# Reshaping a minibinder against a bacterial GAF domain

The surface this binder covers, on a bacterial GAF domain-containing protein, has an exposed β-strand edge, a neighboring hydrophobic patch and a rim of mostly acidic side chains. The binder, a 72-residue miniprotein, lays its first strand along that edge and its fourth helix across the patch.

Target sequence: MRDYTDVEMQIAGVLDGEPNRTARLATVACLLSQAFDDFYWTGFYLVDPDKPTELVVGPYQGTLGCLRIPFGRGVCGIAAMDRETQVVEDVHAFPGHIACDAASQSEVVVPVFDEETLIGVLDVDSAQKGSFDQSDADALERIAAMIAI

Starting binder: KTVIFTSELAEEFREFYATVMTGEDVTSEDLAKKFGAKDPGDVTFDIEELRKLGDDDAPSAAYRYFKKIKRQ

The target's strand runs from Thr85 to Val88, and its patch includes Ile78, Phe94 and Pro95. The rim carries Asp82, Glu84, Glu89 and Glu141, along with the positively charged Arg73.

Every structure and every effect on binding here is computed, not measured. Each candidate mutates the running best, initially the starting binder, and is compared with it.

## 1. Phe13Lys

Phe13Lys ranks far worse. Phe13, in the binder's first helix, rests against the target's Pro95, a ring-to-ring contact that suits a nonpolar surface. With lysine, the calculation finds no reliable placement for the binder. A flexible, charged chain is probably a poor cover for proline, and it may also unsettle the binder's own packing.

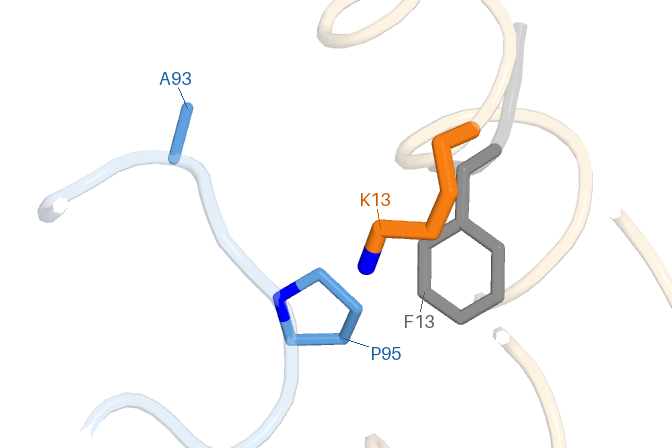
Phe13Lys near the target's Ala93 and Pro95, with the old side chain in gray, the new one in orange and target residues in blue. Throughout, dashed lines are the polar contacts of just the one model drawn; only those that persist from model to model count as bonds in the text.

## 2. Ser7Arg

Ser7Arg leaves the ranking about where it was. Binder position 7, also in the first helix, hydrogen-bonds to the target's Glu89 through its backbone. Arginine keeps that bond but adds no salt bridge, which may be why the swap matters so little.

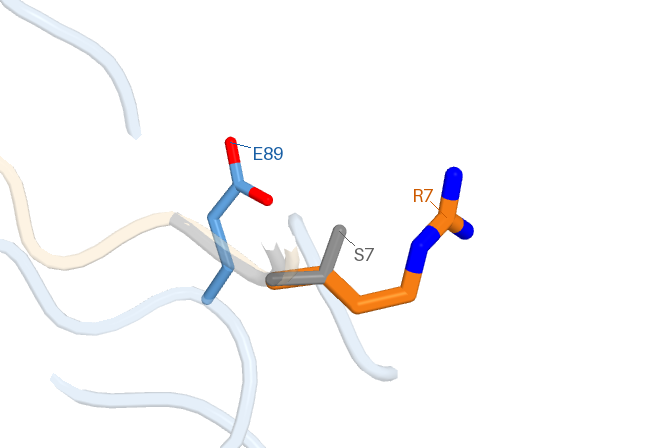
Ser7Arg beside the target's Glu89.

## 3. Thr2Arg

Thr2Arg is predicted to be harmless, with no real gain. On the binder's strand, Thr2 touches the target's Thr85 and Gln134 and hydrogen-bonds to Gln134 and Glu141. Arginine keeps Thr85, trades Gln134 for Ala137 and forms salt bridges with Asp138 and Glu141. The new charge pairs seem only to compensate for what is given up.

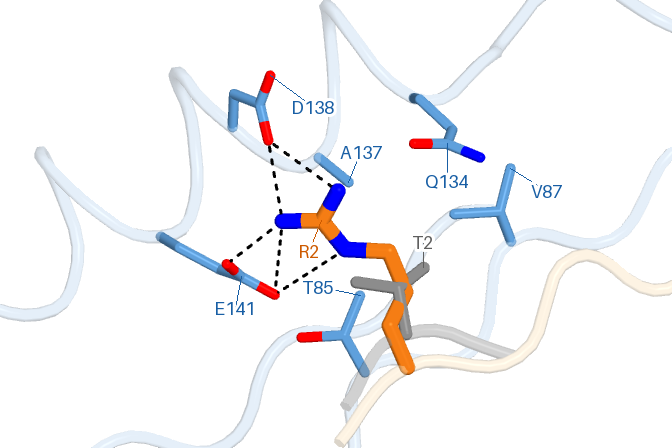
Thr2Arg among the target's Thr85, Val87, Gln134, Ala137, Asp138 and Glu141.

## 4. Asp56Tyr

The calculation is indifferent to Asp56Tyr. In the binder's fourth helix, Asp56 makes a backbone hydrogen bond to the target's Arg73. Tyrosine retains it, leans against the arginine and adds further hydrogen bonding. Extra contact with a long, mobile side chain may simply be worth little.

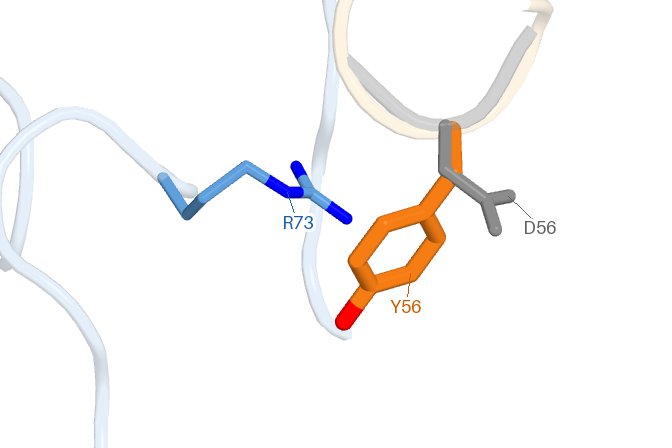
Asp56Tyr next to the target's Arg73.

## 5. Arg71Ala

Arg71Ala ranks about level with the running best. Arg71, at the end of the binder's fourth helix, forms a salt bridge with the target's Glu84, while alanine has no lasting contact. The bridge looks dispensable, as charge pairs often are when water competes for both partners.

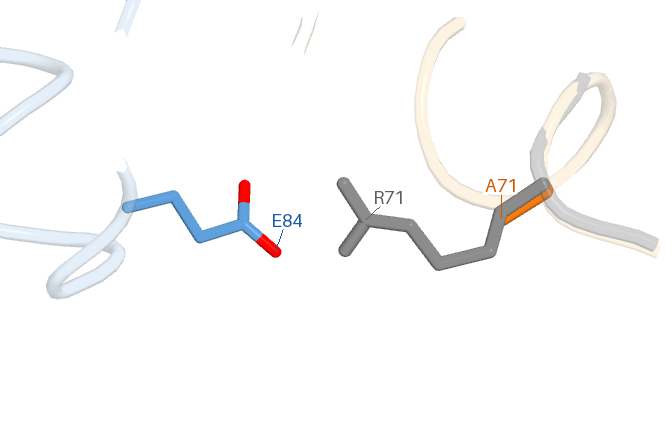
Arg71Ala and the target's Glu84.

## 6. Tyr63Leu

Tyr63Leu is predicted to impair binding. From the fourth helix, the binder's Tyr63 spans the target's Ile78, Phe94 and Pro95. Leucine still meets Phe94 and Pro95 but loses Ile78. The binder's strand is disturbed too, with Val3 losing its backbone pairing to the target's Thr85. Being hydrophobic is apparently not enough here without the ring's reach.

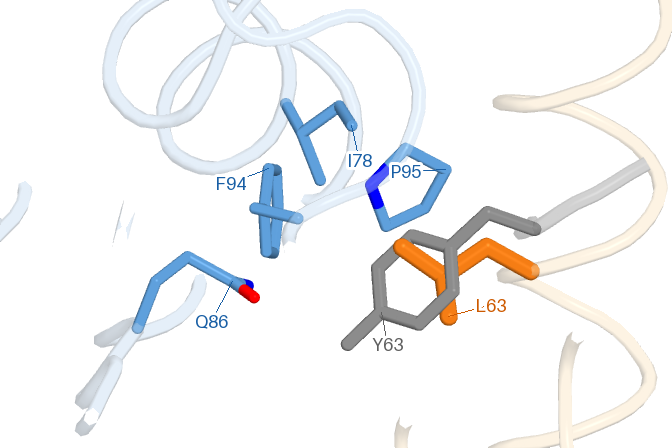
Tyr63Leu with the target's Ile78, Gln86, Phe94 and Pro95.

## 7. Phe5Thr

Phe5Thr is strongly disfavored by the calculation. The binder's Phe5 does double duty: its backbone pairs with the target's Val87 and Glu89, while its ring nestles against Val88, Ala93, Phe94 and Pro95. The threonine variant yields no dependable bound structure. Threonine suits β-strands well, so the likelier problem is the loss of the large nonpolar ring.

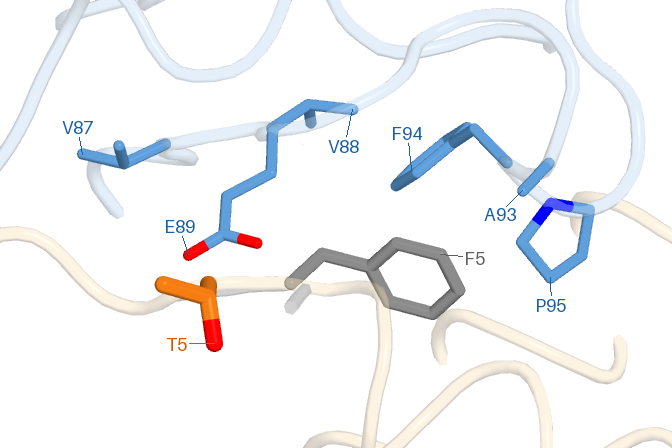
Phe5Thr, laid onto the earlier design's pose, with the target's Val87, Val88, Glu89, Ala93, Phe94 and Pro95.

## 8. Lys1Arg + Pro59Gln

Lys1Arg + Pro59Gln is predicted to bind more tightly and becomes the running best. The binder's Lys1 only grazes the target's Glu84, Thr85 and Glu141, whereas Arg1 pairs its backbone with Thr85, extending the strand pairing. In the fourth helix, Gln59 keeps proline's contact with the target's Pro95 and adds a hydrogen bond to the backbone of Gly96, which proline cannot donate.

Nearby, the binder's Asp56 swaps its backbone bond to the target's Arg73 for a salt bridge, and Ser60 lets go of the target's Gly72. Either mutation could be responsible for the gain, and both carry forward.

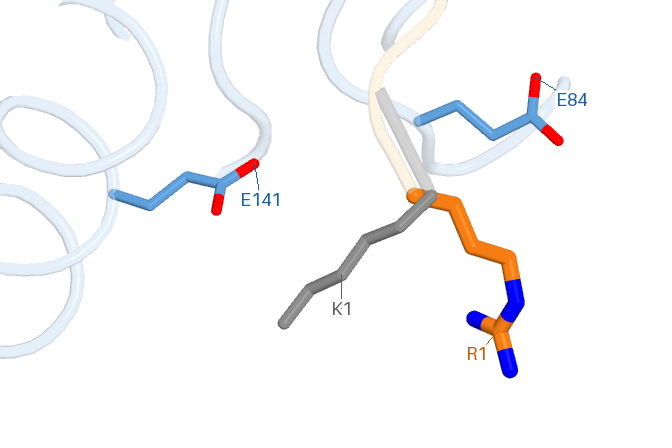
Lys1Arg near the target's Glu84 and Glu141.

## 9. Phe5Val + Lys67Gln

With Phe5Val + Lys67Gln, the design ranks much worse. The binder's Val5 preserves the backbone pairing and still touches the target's Val88 and Phe94, but no longer reaches Ala93 or Pro95. In the fourth helix, Gln67 gives up lysine's salt bridges to the target's Asp82 and Glu84. The effects cannot be separated, although the threonine result makes the missing ring a natural suspect.

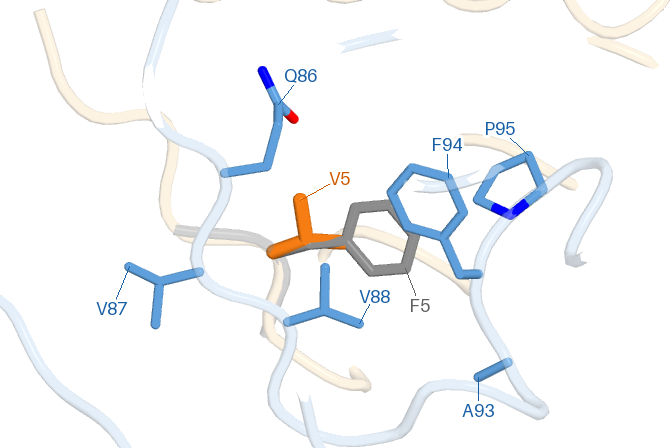
Phe5Val with the target's Gln86, Val87, Val88, Ala93, Phe94 and Pro95.

## 10. Ser7Lys

Ser7Lys makes no appreciable difference to the ranking. Like serine and arginine, lysine holds the target's Glu89 through the binder's backbone. Neither positive residue forms a salt bridge, a reminder that opposite charges can be neighbors without pairing.

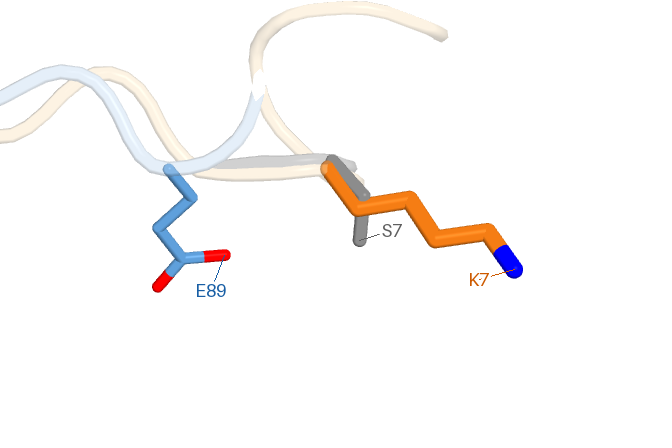
Ser7Lys beside the target's Glu89.

## 11. Ile4Glu + Arg71Val

Ile4Glu + Arg71Val is predicted to be harmful. On the binder's strand, Ile4 lies against the target's Val87, which glutamate only brushes. Val71 drops the salt bridge to the target's Glu84. Since alanine loses that bridge without penalty, replacing a nonpolar strand contact with a charge is the more plausible cause, though it is not tested alone.

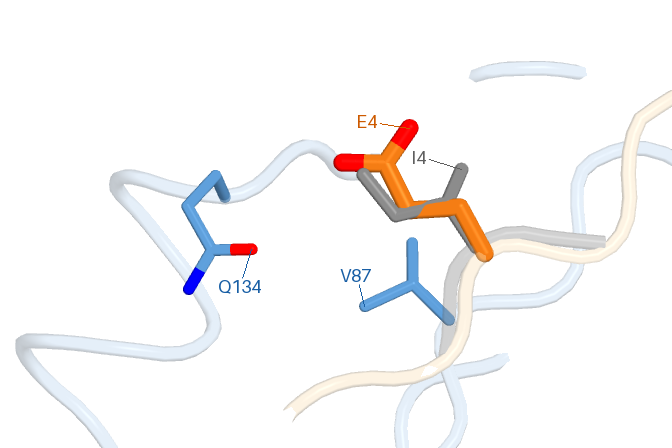
Ile4Glu near the target's Val87 and Gln134.

## 12. Asp56Asn + Gln59Ser

The calculation disfavors Asp56Asn + Gln59Ser. The binder's Asn56 stays against the target's Arg73 but lacks the charge for a salt bridge. Ser59 appears too short to replace glutamine, losing the hydrogen bond to the target's Gly96 and most of the contact with Pro95. Both changes loosen the same end of the helix, and either could matter.

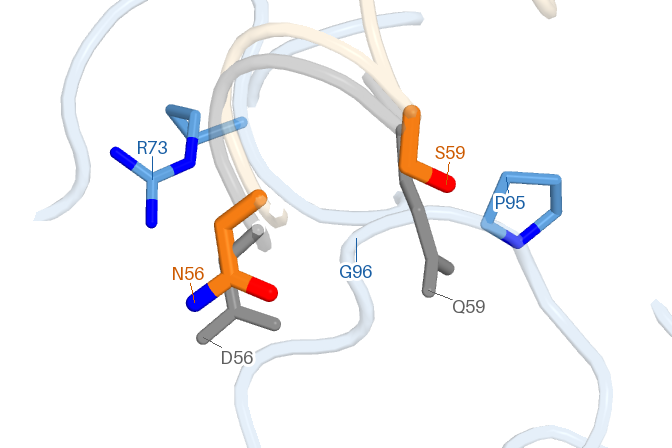
Asp56Asn + Gln59Ser with the target's Arg73, Pro95 and Gly96.

## 13. Arg14Gln + Arg64Asn

Arg14Gln + Arg64Asn is predicted to be roughly neutral. Arg14, in the binder's first helix, only skims the target's Ala93, so glutamine has little to lose. Arg64, in the fourth, lies along the target's Met81 and pairs with Asp82, while asparagine retains just a faint touch on Met81. The binder's Lys67 also loses its bridge to the target's Glu84. These rim contacts again look expendable.

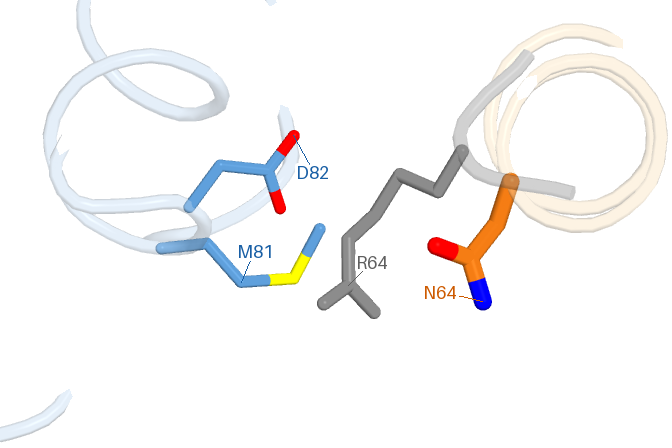
Arg64Asn beside the target's Met81 and Asp82.

## 14. Val3Tyr + Arg64Val

Val3Tyr + Arg64Val ranks worse. The binder's Tyr3 keeps valine's backbone pairing with the target's Thr85 and Val87. Val64 still touches the target's Met81 but loses the bridge to Asp82, a loss tolerated with asparagine. The contacts do not explain the decline. Tyrosine's bulk or valine's poor fit in a helix might contribute.

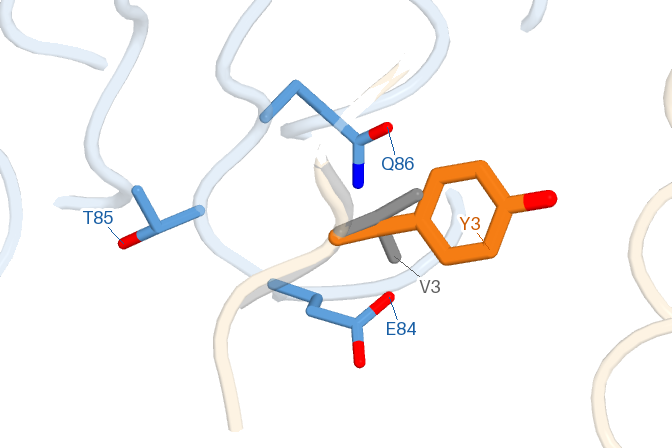
Val3Tyr alongside the target's Glu84, Thr85 and Gln86.

## 15. Thr6Asn

Thr6Asn is neither favored nor disfavored by the calculation. Thr6, in the loop after the binder's strand, sits against the target's Glu89, and asparagine makes only glancing contact. The binder's Ile4 also slips off the target's Val87. That this costs nothing evident suggests Ile4Glu involves more than a lost contact, if it drives the decline in candidate 11.

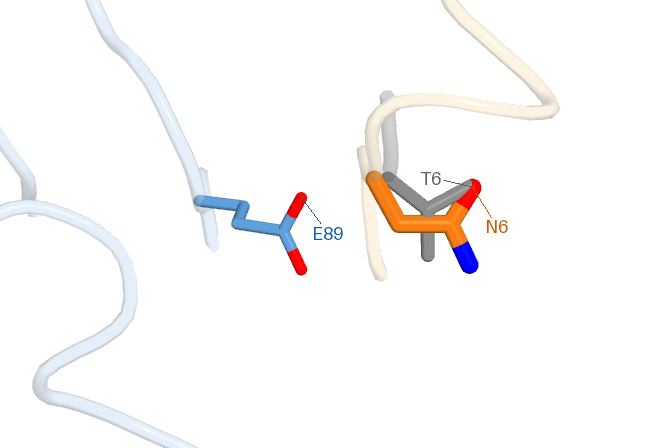
Thr6Asn next to the target's Glu89.

## 16. Asp56Leu

Asp56Leu is predicted to leave binding essentially unchanged. Leucine gives up the salt bridge to the target's Arg73 and instead makes nonpolar contact with Arg73 and Gly96. Binder position 56 evidently can do without its charge. That shifts suspicion in candidate 12 toward Gln59Ser, although leucine may compensate in a way asparagine cannot.

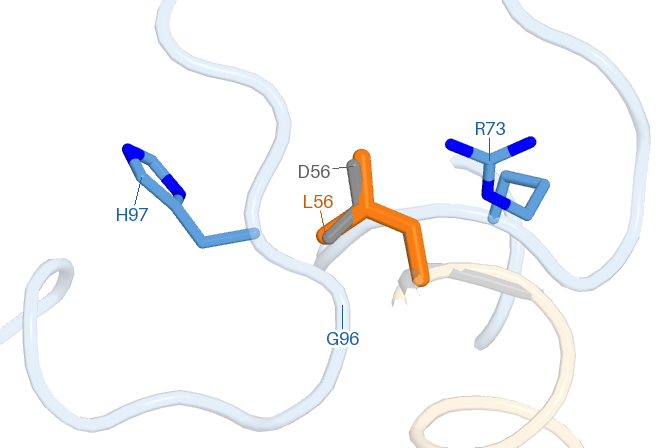
Asp56Leu with the target's Arg73, Gly96 and His97.

## 17. Lys67Ile

Lys67Ile is predicted to improve binding and becomes the running best. The binder's Lys67 forms salt bridges with the target's Asp82 and Glu84, yet isoleucine makes no persistent target contact. Elsewhere, the binder's Tyr63 gains a hydrogen bond to the target's Gln86, Ser7 gains one to Glu89, and Phe5 loses touch with Ala93.

The benefit may be indirect, perhaps through better seating of the helix. However, the same shifts accompany Thr2Arg without any gain, so the contacts leave the reason open.

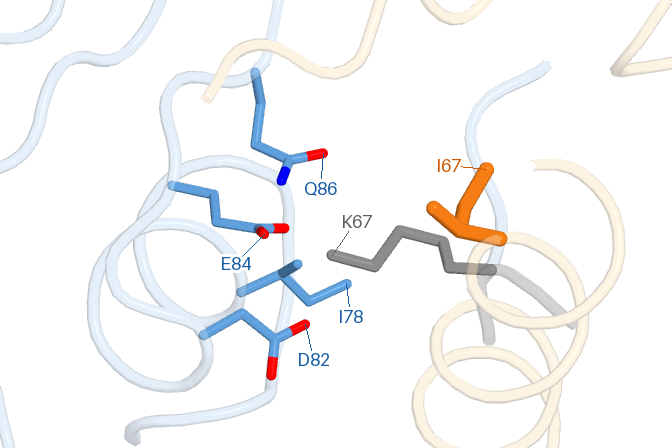
Lys67Ile with the target's Ile78, Asp82, Glu84 and Gln86.

## 18. Thr2Tyr + Arg64Glu

Thr2Tyr + Arg64Glu is predicted to bind far more weakly. The binder's Tyr2 touches more than threonine does, adding the target's Ala137 and a hydrogen bond to Asp138. Yet the binder's Arg1 and Val3 both lose their backbone pairing with the target's Thr85. Meanwhile, Glu64 puts a negative charge beside the target's Asp82, where arginine made a salt bridge. A bulky ring prying at the strand, charge repulsion or both could account for the drop.

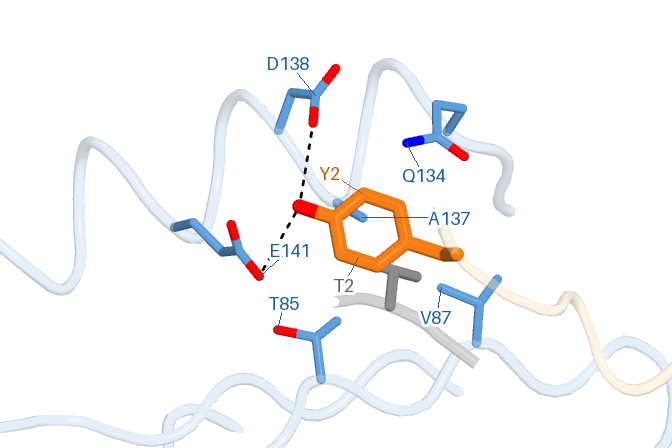
Thr2Tyr among the target's Thr85, Val87, Gln134, Ala137, Asp138 and Glu141.

## What this target wants

The best design overall is candidate 17, carrying Lys1Arg + Pro59Gln + Lys67Ile. It ranks better than the starting binder, and its interface is confidently predicted.

Final binder: RTVIFTSELAEEFREFYATVMTGEDVTSEDLAKKFGAKDPGDVTFDIEELRKLGDDDAQSAAYRYFIKIKRQ

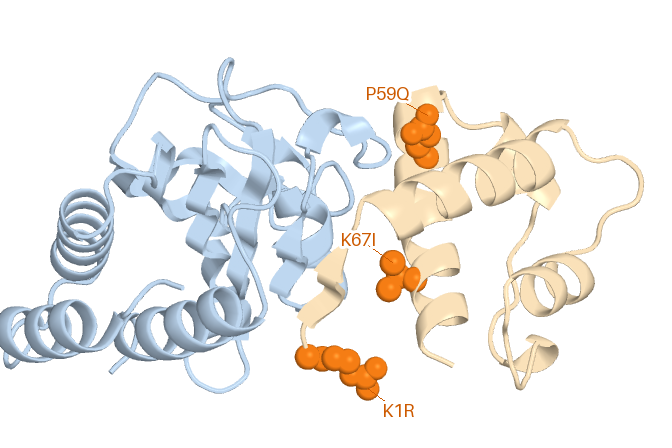
The whole final complex, with the target in pale blue, the binder in pale orange and side chains that differ from the start as orange spheres.

The predictions favor a binder strand that pairs its backbone with the target's Thr85, Val87 and Glu89, backed by aromatic rings over the hydrophobic patch. The binder's Phe5, Phe13 and Tyr63 appear to carry the interface, converging on the target's Pro95, with Phe5 and Tyr63 also covering Phe94. Every tested replacement of these rings ranks worse.

The calculation also prefers Arg1 together with Gln59, whose side chain reaches the target's backbone at Gly96, and isoleucine over lysine at binder position 67. Val3 and Ile4 are sensibly kept branched and nonpolar, though that evidence comes from paired mutations.

Binder positions 6, 7, 56 and 71 each tolerate some substitution, and individual salt bridges around the rim seem to add little. The predictions argue mainly against shrinking or charging the aromatic cluster. More tentatively, they caution against bulky rings at binder positions 2 and 3, a short side chain at 59, and a negative charge at 4 or at 64, where it faces the target's Asp82.